# A nanobody against a ChrR-like cupin protein

The nanobody covers a surface of a ChrR-like cupin domain-containing protein formed by a short helix, the long loop that follows it, and parts of nearby strands and loops. All structures and binding outcomes here are computed rather than measured.

Target sequence: MSGRDKPELEFHRPSGAWQAPEGAAPGVREQTLAADGSGAHRTALVRWEPGTDTSGSGVVRHDFWEEVYLIEGDMRDLTLGRTFSQGEYACRPPGMPHGPWISDHGVTMLVITYPAADGG

Starting nanobody: QVQLVESGGGMVQPGGSLRLSCAASGFTFSSYFMSWVRRAPGKGPEWVSSIDDDRGLTLYADSVKGRFTISRDNAKNTLYLQMNSLKPEDTALYYCAKVNTSSPYGAVDWGQGTQVTVSS

Predicted complex (target, then binder):
Amino acid sequence: MSGRDKPELEFHRPSGAWQAPEGAAPGVREQTLAADGSGAHRTALVRWEPGTDTSGSGVVRHDFWEEVYLIEGDMRDLTLGRTFSQGEYACRPPGMPHGPWISDHGVTMLVITYPAADGG
Amino acid sequence: QVQLVESGGGMVQPGGSLRLSCAASGFTFSSYFMSWVRRAPGKGPEWVSSIDDDRGLTLYADSVKGRFTISRDNAKNTLYLQMNSLKPEDTALYYCAKVNTSSPYGAVDWGQGTQVTVSS
């Protein structure tokens, strides 16, 4: 049963369309690179168009792990008053508060999400 | 069902004060970061303030810092926003917001909002 495992994928050019995820701020786009059968263990490219503002979500907490690497651009955390940019990395355990964000110039990131341990 | 009911809005002169309330039901209120978000006519959502009961953390947008105070009463499942020194720019529909912790993109439950109008 491999529904809990990501597929075996060699180097290739991703062929998926950019999609607007349900519930996301306007301007957020994503493209899944690899996911298990449930989608809980997932690697995606995420792009925020210039001017993206996640204020409507307020401060966010997830019940899963999230790792983020900033490929290009920048984003400002409104609670920290800090701007993070290309080359920076975040590792967010379940429950870590973050955001909201504004990305005046846009940002592209690699996002990896997976369940908390022992969730079953 | 998650339900959020905002109240306490009204008309007030510049420099005046209002206290907003949000009655919450259908979830474990004390387990969530809660936010106030406002929407001025013709504008997108603007984050105002957030509060986390677990860590005693209160957070404010720069535009309201020093004038607004967020608080909560977990025994009454109620979120509050004390708004002092109100300005015409604070005119908006104010929502309380609960973020879905299973959403990687910050999907939100909202109430219907309560209108605040600051005018001479």
């Amino acid at each position: 049963m491999s529904g809990r495992d990501k597929p075996e994928l060699e180097f290739h050019r991703p062929s998926g369309a950019w999609q607007a995820p349900e519930g996301a701020a306007p301007g957020v786009r994503e493209q899944t690179l690899a996911a298990d059968g449930s989608g809980a263990h997932r690697t995606a490219l995420v792009r925020w168009e210039p001017g993206t503002d996640t204020s409507g979500s307020g401060v966010v907490r997830h019940d899963f792990w999230e790792e983020v690497y900033l490929i290009e651009g920048d984003m400002r955390d409104l609670t920290l008053g800090r701007t993070f940019s290309q080359g920076e990395y975040a590792c967010r355990p379940p429950g870590m508060p973050h955001g909201p964000w504004i990305s005046d110039h846009g940002v592209t990131m690699l996002v990896i999400t997976y369940p908390a341990a022992d969730g079953g | 069902q998650v339900q959020l009911v905002e109240s306490g809005g009204g008309m007030v002169q510049p420099g005046g004060s209002l206290r907003l309330s949000c009655a919450a039901s259908g979830f474990t209120f004390s387990s969530y970061f809660m936010s106030w978000v406002r929407r001025a006519p013709g504008k997108g959502p603007e984050w105002v303030s957030s509060i986390d009961d677990d860590r005693g953390l209160t957070l404010y947008a720069d535009s309201v810092k020093g004038r607004f105070t967020i608080s909560r009463d977990n025994a009454k499942n109620t979120l509050y926003l004390q708004m002092n020194s109100l300005k015409p720019e604070d005119t908006a529909l104010y929502y309380c917001a609960k973020v879905n912790t299973s959403s990687p993109y910050g999907a939100v439950d909202w109430g219907q909002g309560t209108q605040v109008t600051v005018s001479s």

Numbering is sequential along each chain, without an antibody scheme. Each trial makes one mutation in the working design, the best nanobody so far, and is compared with it.

## Along CDR3

What does S102->H do in CDR3? Expected binding stays about the same, and serine remains. Serine only grazes the target's D63 and F64, whereas histidine rests against D63 and hydrogen-bonds to it. The added contact brings no evident benefit.

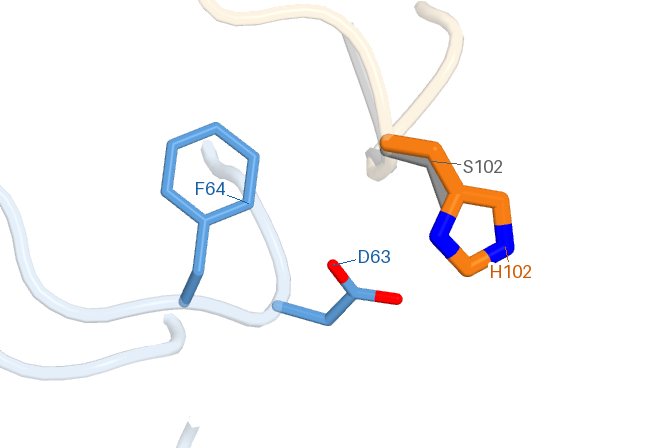
S102->H is shown beside target D63 and F64, with the old side chain gray, the new one orange and target residues blue. In every panel, a dashed line is a polar contact in that particular model; only those that persist from model to model count as bonds in the text.

How does T101->P fare next door? This variant is expected to be a stronger binder and becomes the working design. Proline preserves the backbone-to-backbone hydrogen bond with target D63 and adds packing against H62 and D63. Binder S103 gains a backbone hydrogen bond to target H62, though binder D52 loses its salt bridge to target R61. The ring may help both by fitting this surface and by stiffening CDR3.

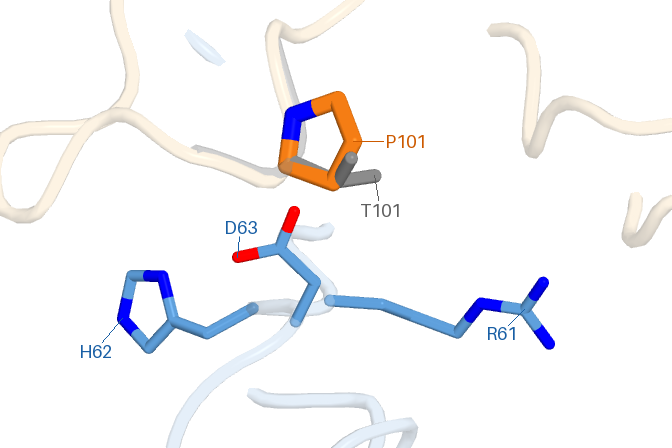
T101->P is shown with target R61, H62 and D63.

What follows from P104->M, also in CDR3? Predicted binding is essentially unchanged, so proline stays. Methionine trades proline's contact with target F64 for V111 and T113. Binder D52 regains its salt bridge to target R61, but binder R55 brings a like charge near that arginine, and binder F33 leaves target P97. These changes may cancel out.

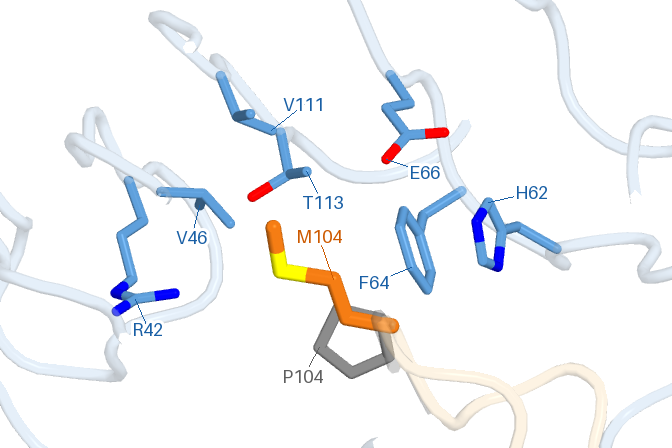
P104->M appears among target residues including F64, V111 and T113.

Back at position 102, what is the effect of S102->N? A weaker binder is expected, and the mutation is dropped. In the working design, serine now hydrogen-bonds to target D63, while asparagine hardly reaches D63 or F64. The backbone bond from binder S103 to target H62 also disappears, suggesting that this part of CDR3 sits less snugly.

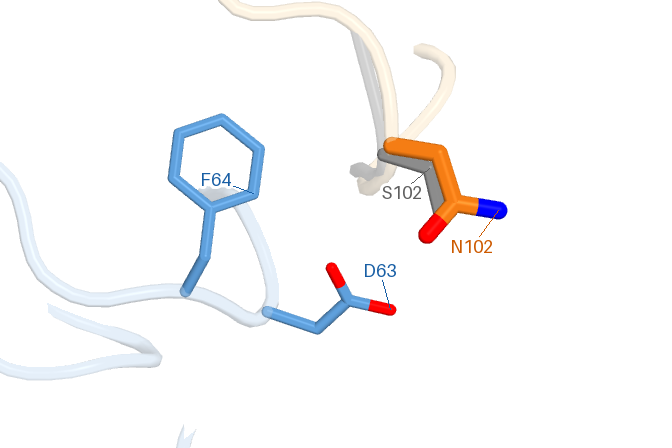
S102->N is drawn beside target D63 and F64.

## Around target residues S57 to R61

How does CDR2 respond to S50->L? The variant is expected to be a far weaker binder, so serine is retained. Serine lies against target V59 and hydrogen-bonds to its backbone. Leucine's side chain cannot make that bond and may be too bulky, but the complex cannot be modelled reliably enough to describe its contacts.

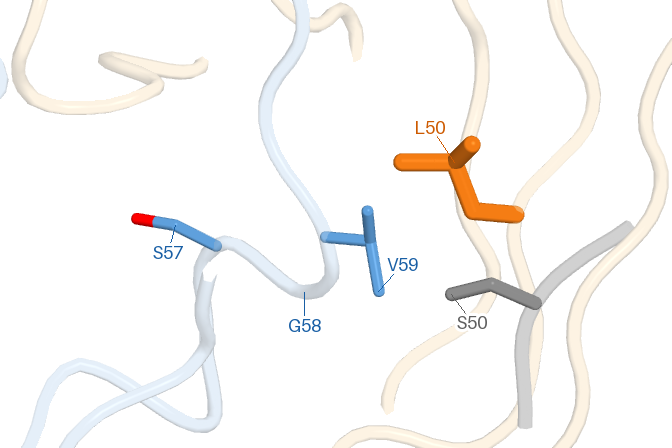
S50->L is shown with target S57, G58 and V59.

What happens when G106->N adds a side chain in CDR3? The prediction is a weaker binder, and glycine stays. Asparagine keeps the backbone hydrogen bond to target S57 and adds contact with V60. Target R61 gains bonds to binder S31 and D52 while losing its salt bridge to binder D53. Binder S103 and P104 lose their respective contacts with target H62 and F64, so glycine may permit a loop shape that asparagine disturbs.

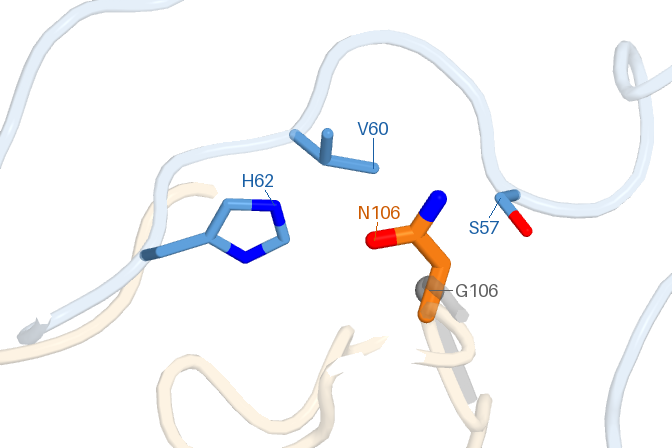
G106->N appears with target S57, V60 and H62.

In CDR1, what comes of F33->L? Leucine is expected to give a stronger binder and is carried forward. It keeps phenylalanine's contacts with target V59 and R61 but gives up P97. Target R61 loses its salt bridge to binder D53 while gaining one to binder D52, along with a backbone hydrogen bond from binder S31 and packing from binder D54. A smaller hydrophobic side chain may let these partners settle around the arginine.

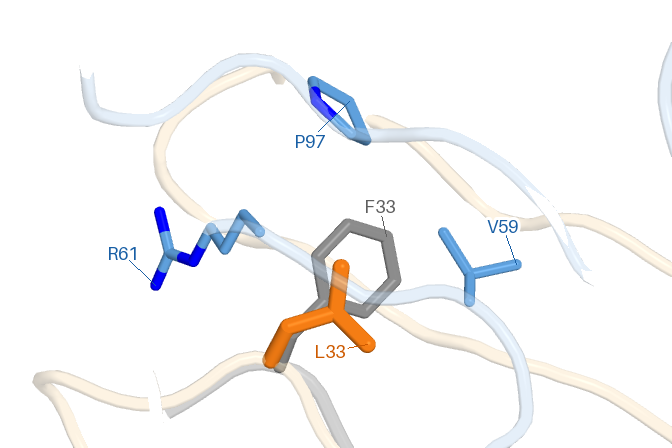
F33->L is drawn with target V59, R61 and P97.

## The flanking surfaces

Does Y105->W in CDR3 change anything? The variant is expected to bind about as well, leaving tyrosine in place. Both rings lie against target P21, A24, V28, E30 and V46, but tryptophan lacks tyrosine's hydrogen bond to E30. Aromatic coverage of this largely nonpolar patch may matter more than that bond.

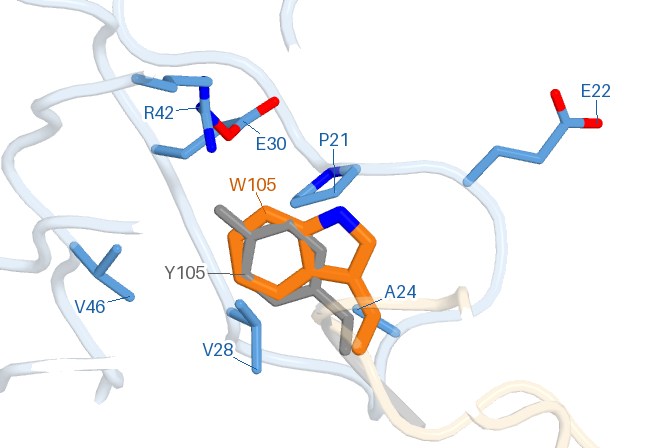
Y105->W is shown among target residues including P21, A24, V28, E30 and V46.

And L57->M in CDR2? No real change in binding is expected, and leucine remains. Flexible methionine settles against target P97, which leucine only brushes at this stage. Closer contact with that proline seems to add little.

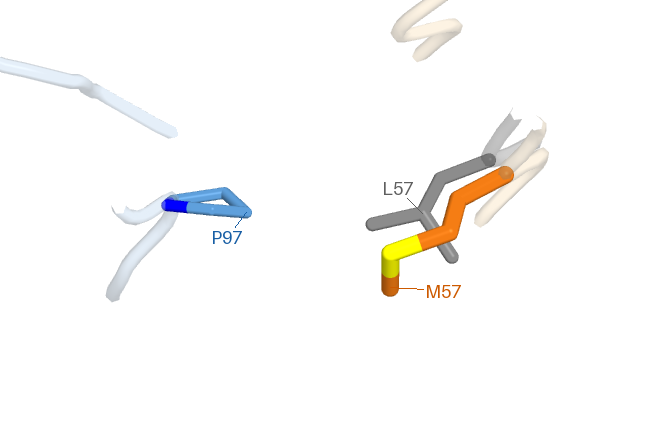
L57->M appears beside target P97.

## Along target residues V59 to F64

How does V99->N, near the base of CDR3, compare? It is expected to be a stronger binder and becomes the working design. Asparagine keeps valine's contact with target V60 and adds a hydrogen bond to the backbone of R61. Binder S50 recovers its bond to the target's V59 backbone, which had lapsed, while binder S102 loses its bond to target D63. The amide probably helps by pairing with the target's main chain without sacrificing packing.

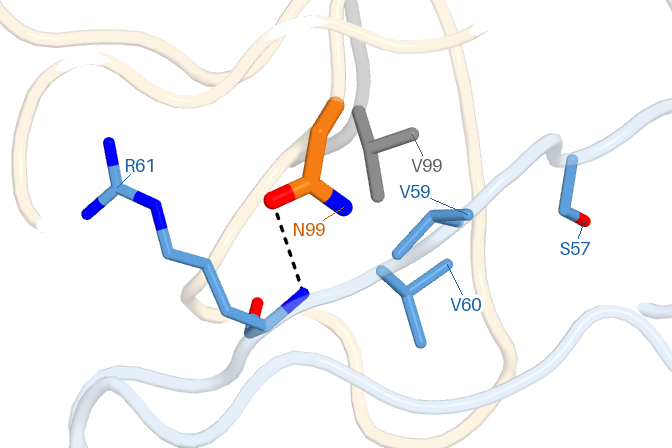
V99->N is drawn with target S57, V59, V60 and R61.

What does an amide do in CDR1, through L33->Q? A weaker binder is expected, so leucine stays. Glutamine still contacts target V59 and R61, and adds hydrogen bonds to R61 and the V59 backbone. However, R61 loses its backbone hydrogen bond from binder S31, as well as packing and a salt bridge from binder D54. The new bonds may displace more useful interactions.

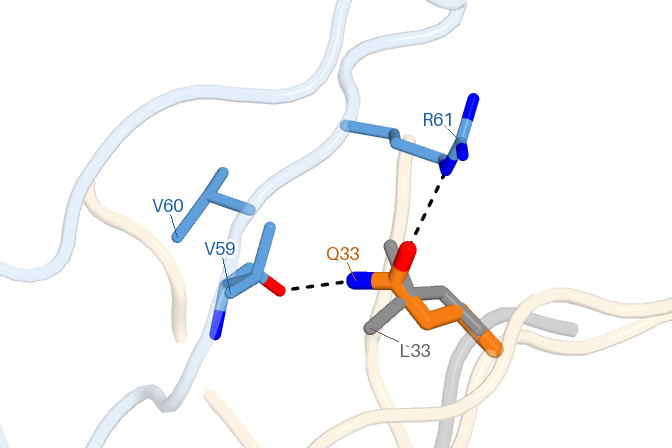
L33->Q is shown with target V59, V60 and R61.

What if P104->E puts a charge into CDR3? Expected binding is about level, and proline is kept. Glutamate retains contact with target F64, forms a salt bridge with R42, and both touches and hydrogen-bonds to T113. The contacts alone do not explain the lack of gain, though stripping water from a charge can be costly.

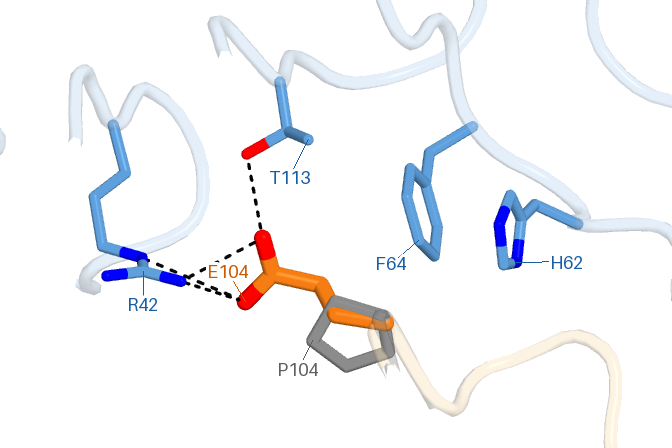
P104->E appears with target R42, H62, F64 and T113.

How does the same side chain fare in CDR2, as S50->E? This variant is expected to be a much weaker binder and is set aside. No dependable model shows what replaces serine's packing and hydrogen bond at target V59. Since leucine and glutamate differ in chemistry but are both larger than serine, limited space is a plausible explanation.

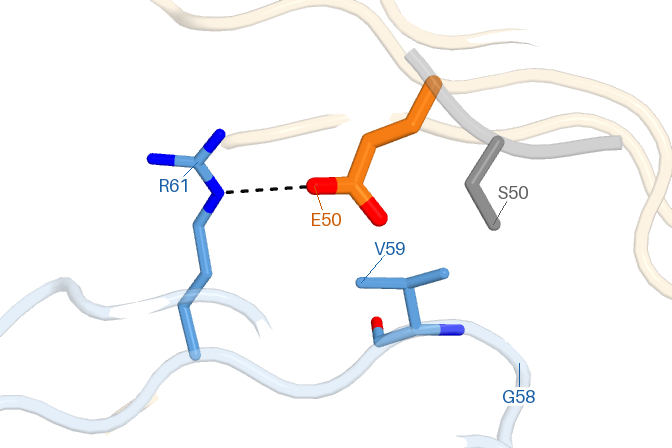
S50->E is drawn with target G58, V59 and R61.

Does moving a side-chain branch with L59->I matter in CDR2? Binding is predicted to be similar, and leucine stays. Leucine touches target V59 and T79, whereas isoleucine reaches only T79. Binder D54 also stops packing against target R61, but both losses appear tolerable.

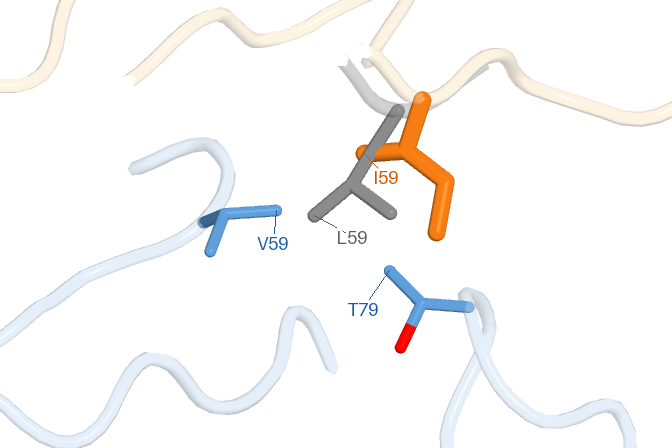
L59->I is shown beside target V59 and T79.

## Along CDR1

What is the result of S31->N? An equally strong binder is expected, or nearly so, and serine remains. Both residues hydrogen-bond to target R61 through their backbone, which probably explains why the side chain makes little difference.

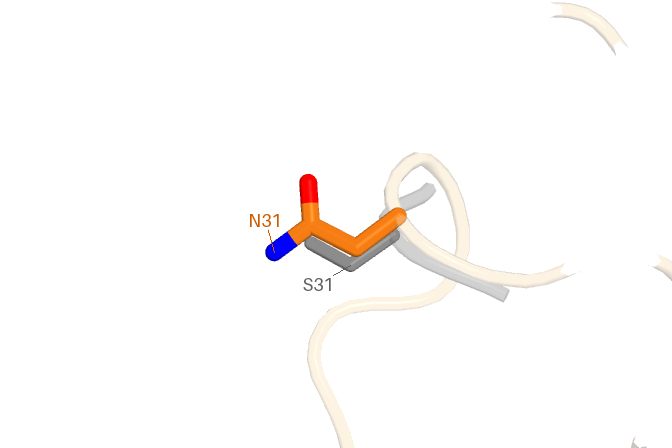
S31->N is shown with no target residue close enough to be drawn.

What about removing a hydroxyl with Y32->F? Predicted binding holds steady, and tyrosine is retained. Either ring only skims target R61, so the hydroxyl seems to contribute little to the interface.

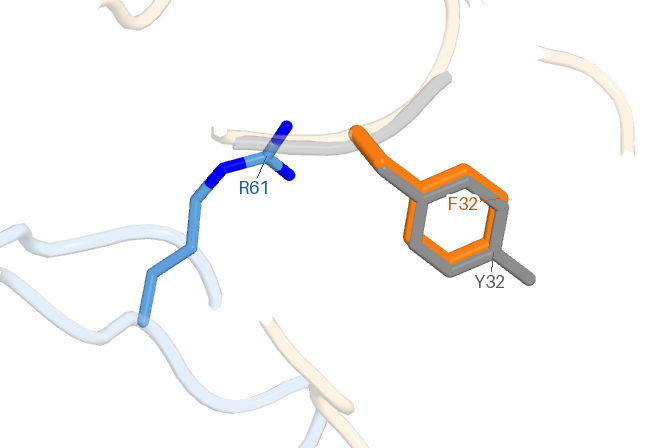
Y32->F appears beside target R61.

How does replacing that ring through Y32->M turn out? The variant is expected to be a comparable binder, and the working design is unchanged. Methionine, like tyrosine, makes only glancing contact with target R61, suggesting that the interface does not depend on a ring here.

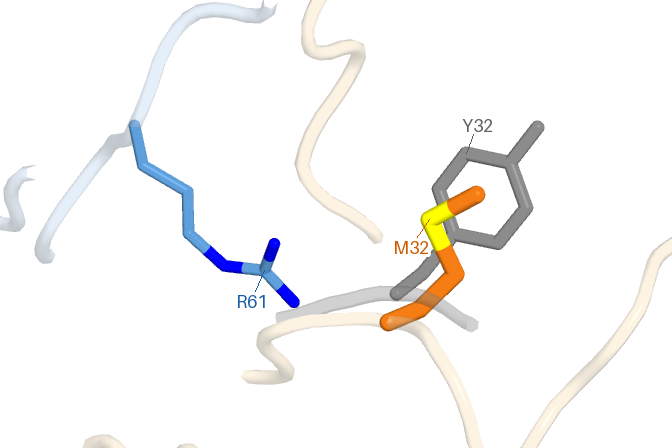
Y32->M is drawn beside target R61.

## The whole interface

The best design in the series carries F33->L/V99->N/T101->P and is expected to be a far stronger binder than the starting nanobody. Its interface is modelled with confidence.

Final sequence: QVQLVESGGGMVQPGGSLRLSCAASGFTFSSYLMSWVRRAPGKGPEWVSSIDDDRGLTLYADSVKGRFTISRDNAKNTLYLQMNSLKPEDTALYYCAKNNPSSPYGAVDWGQGTQVTVSS

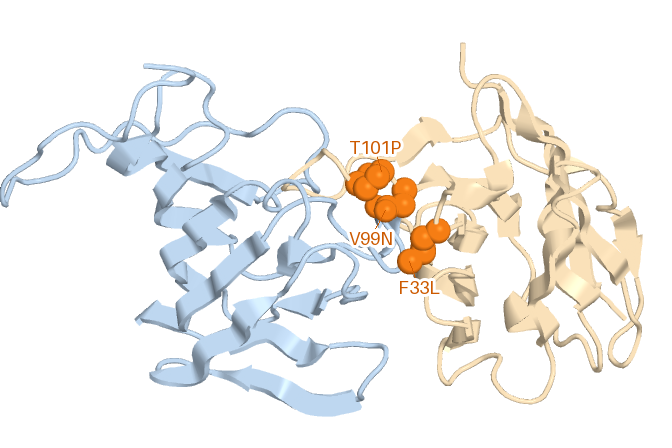
The whole final complex is shown with the target pale blue, the binder pale orange and the side chains that differ from the start as orange spheres.

The predictions favor a binder that closely follows the target from S57 to F64. On the binder, that means a medium-sized hydrophobic leucine at 33, an asparagine at 99 that reaches the target's backbone, and a proline at 101. They also favor small residues at binder S50 and G106, and serine over asparagine at 102.

Either tyrosine or tryptophan at binder position 105 covers the patch around target V28. In the final model, binder D52 and D54 pair with target R61, while framework residues V37, P45, W47 and W110 cover the short helix and its surroundings, although no trial tests these positions.

The predictions argue most strongly against larger side chains at binder position 50, and also against glutamine at 33 and asparagine at 106. The mutations tried at 31, 32, 57, 59 and 104 make little difference. An added hydrogen bond or salt bridge does not by itself improve predicted binding, so each is best judged alongside what happens to the neighbouring contacts.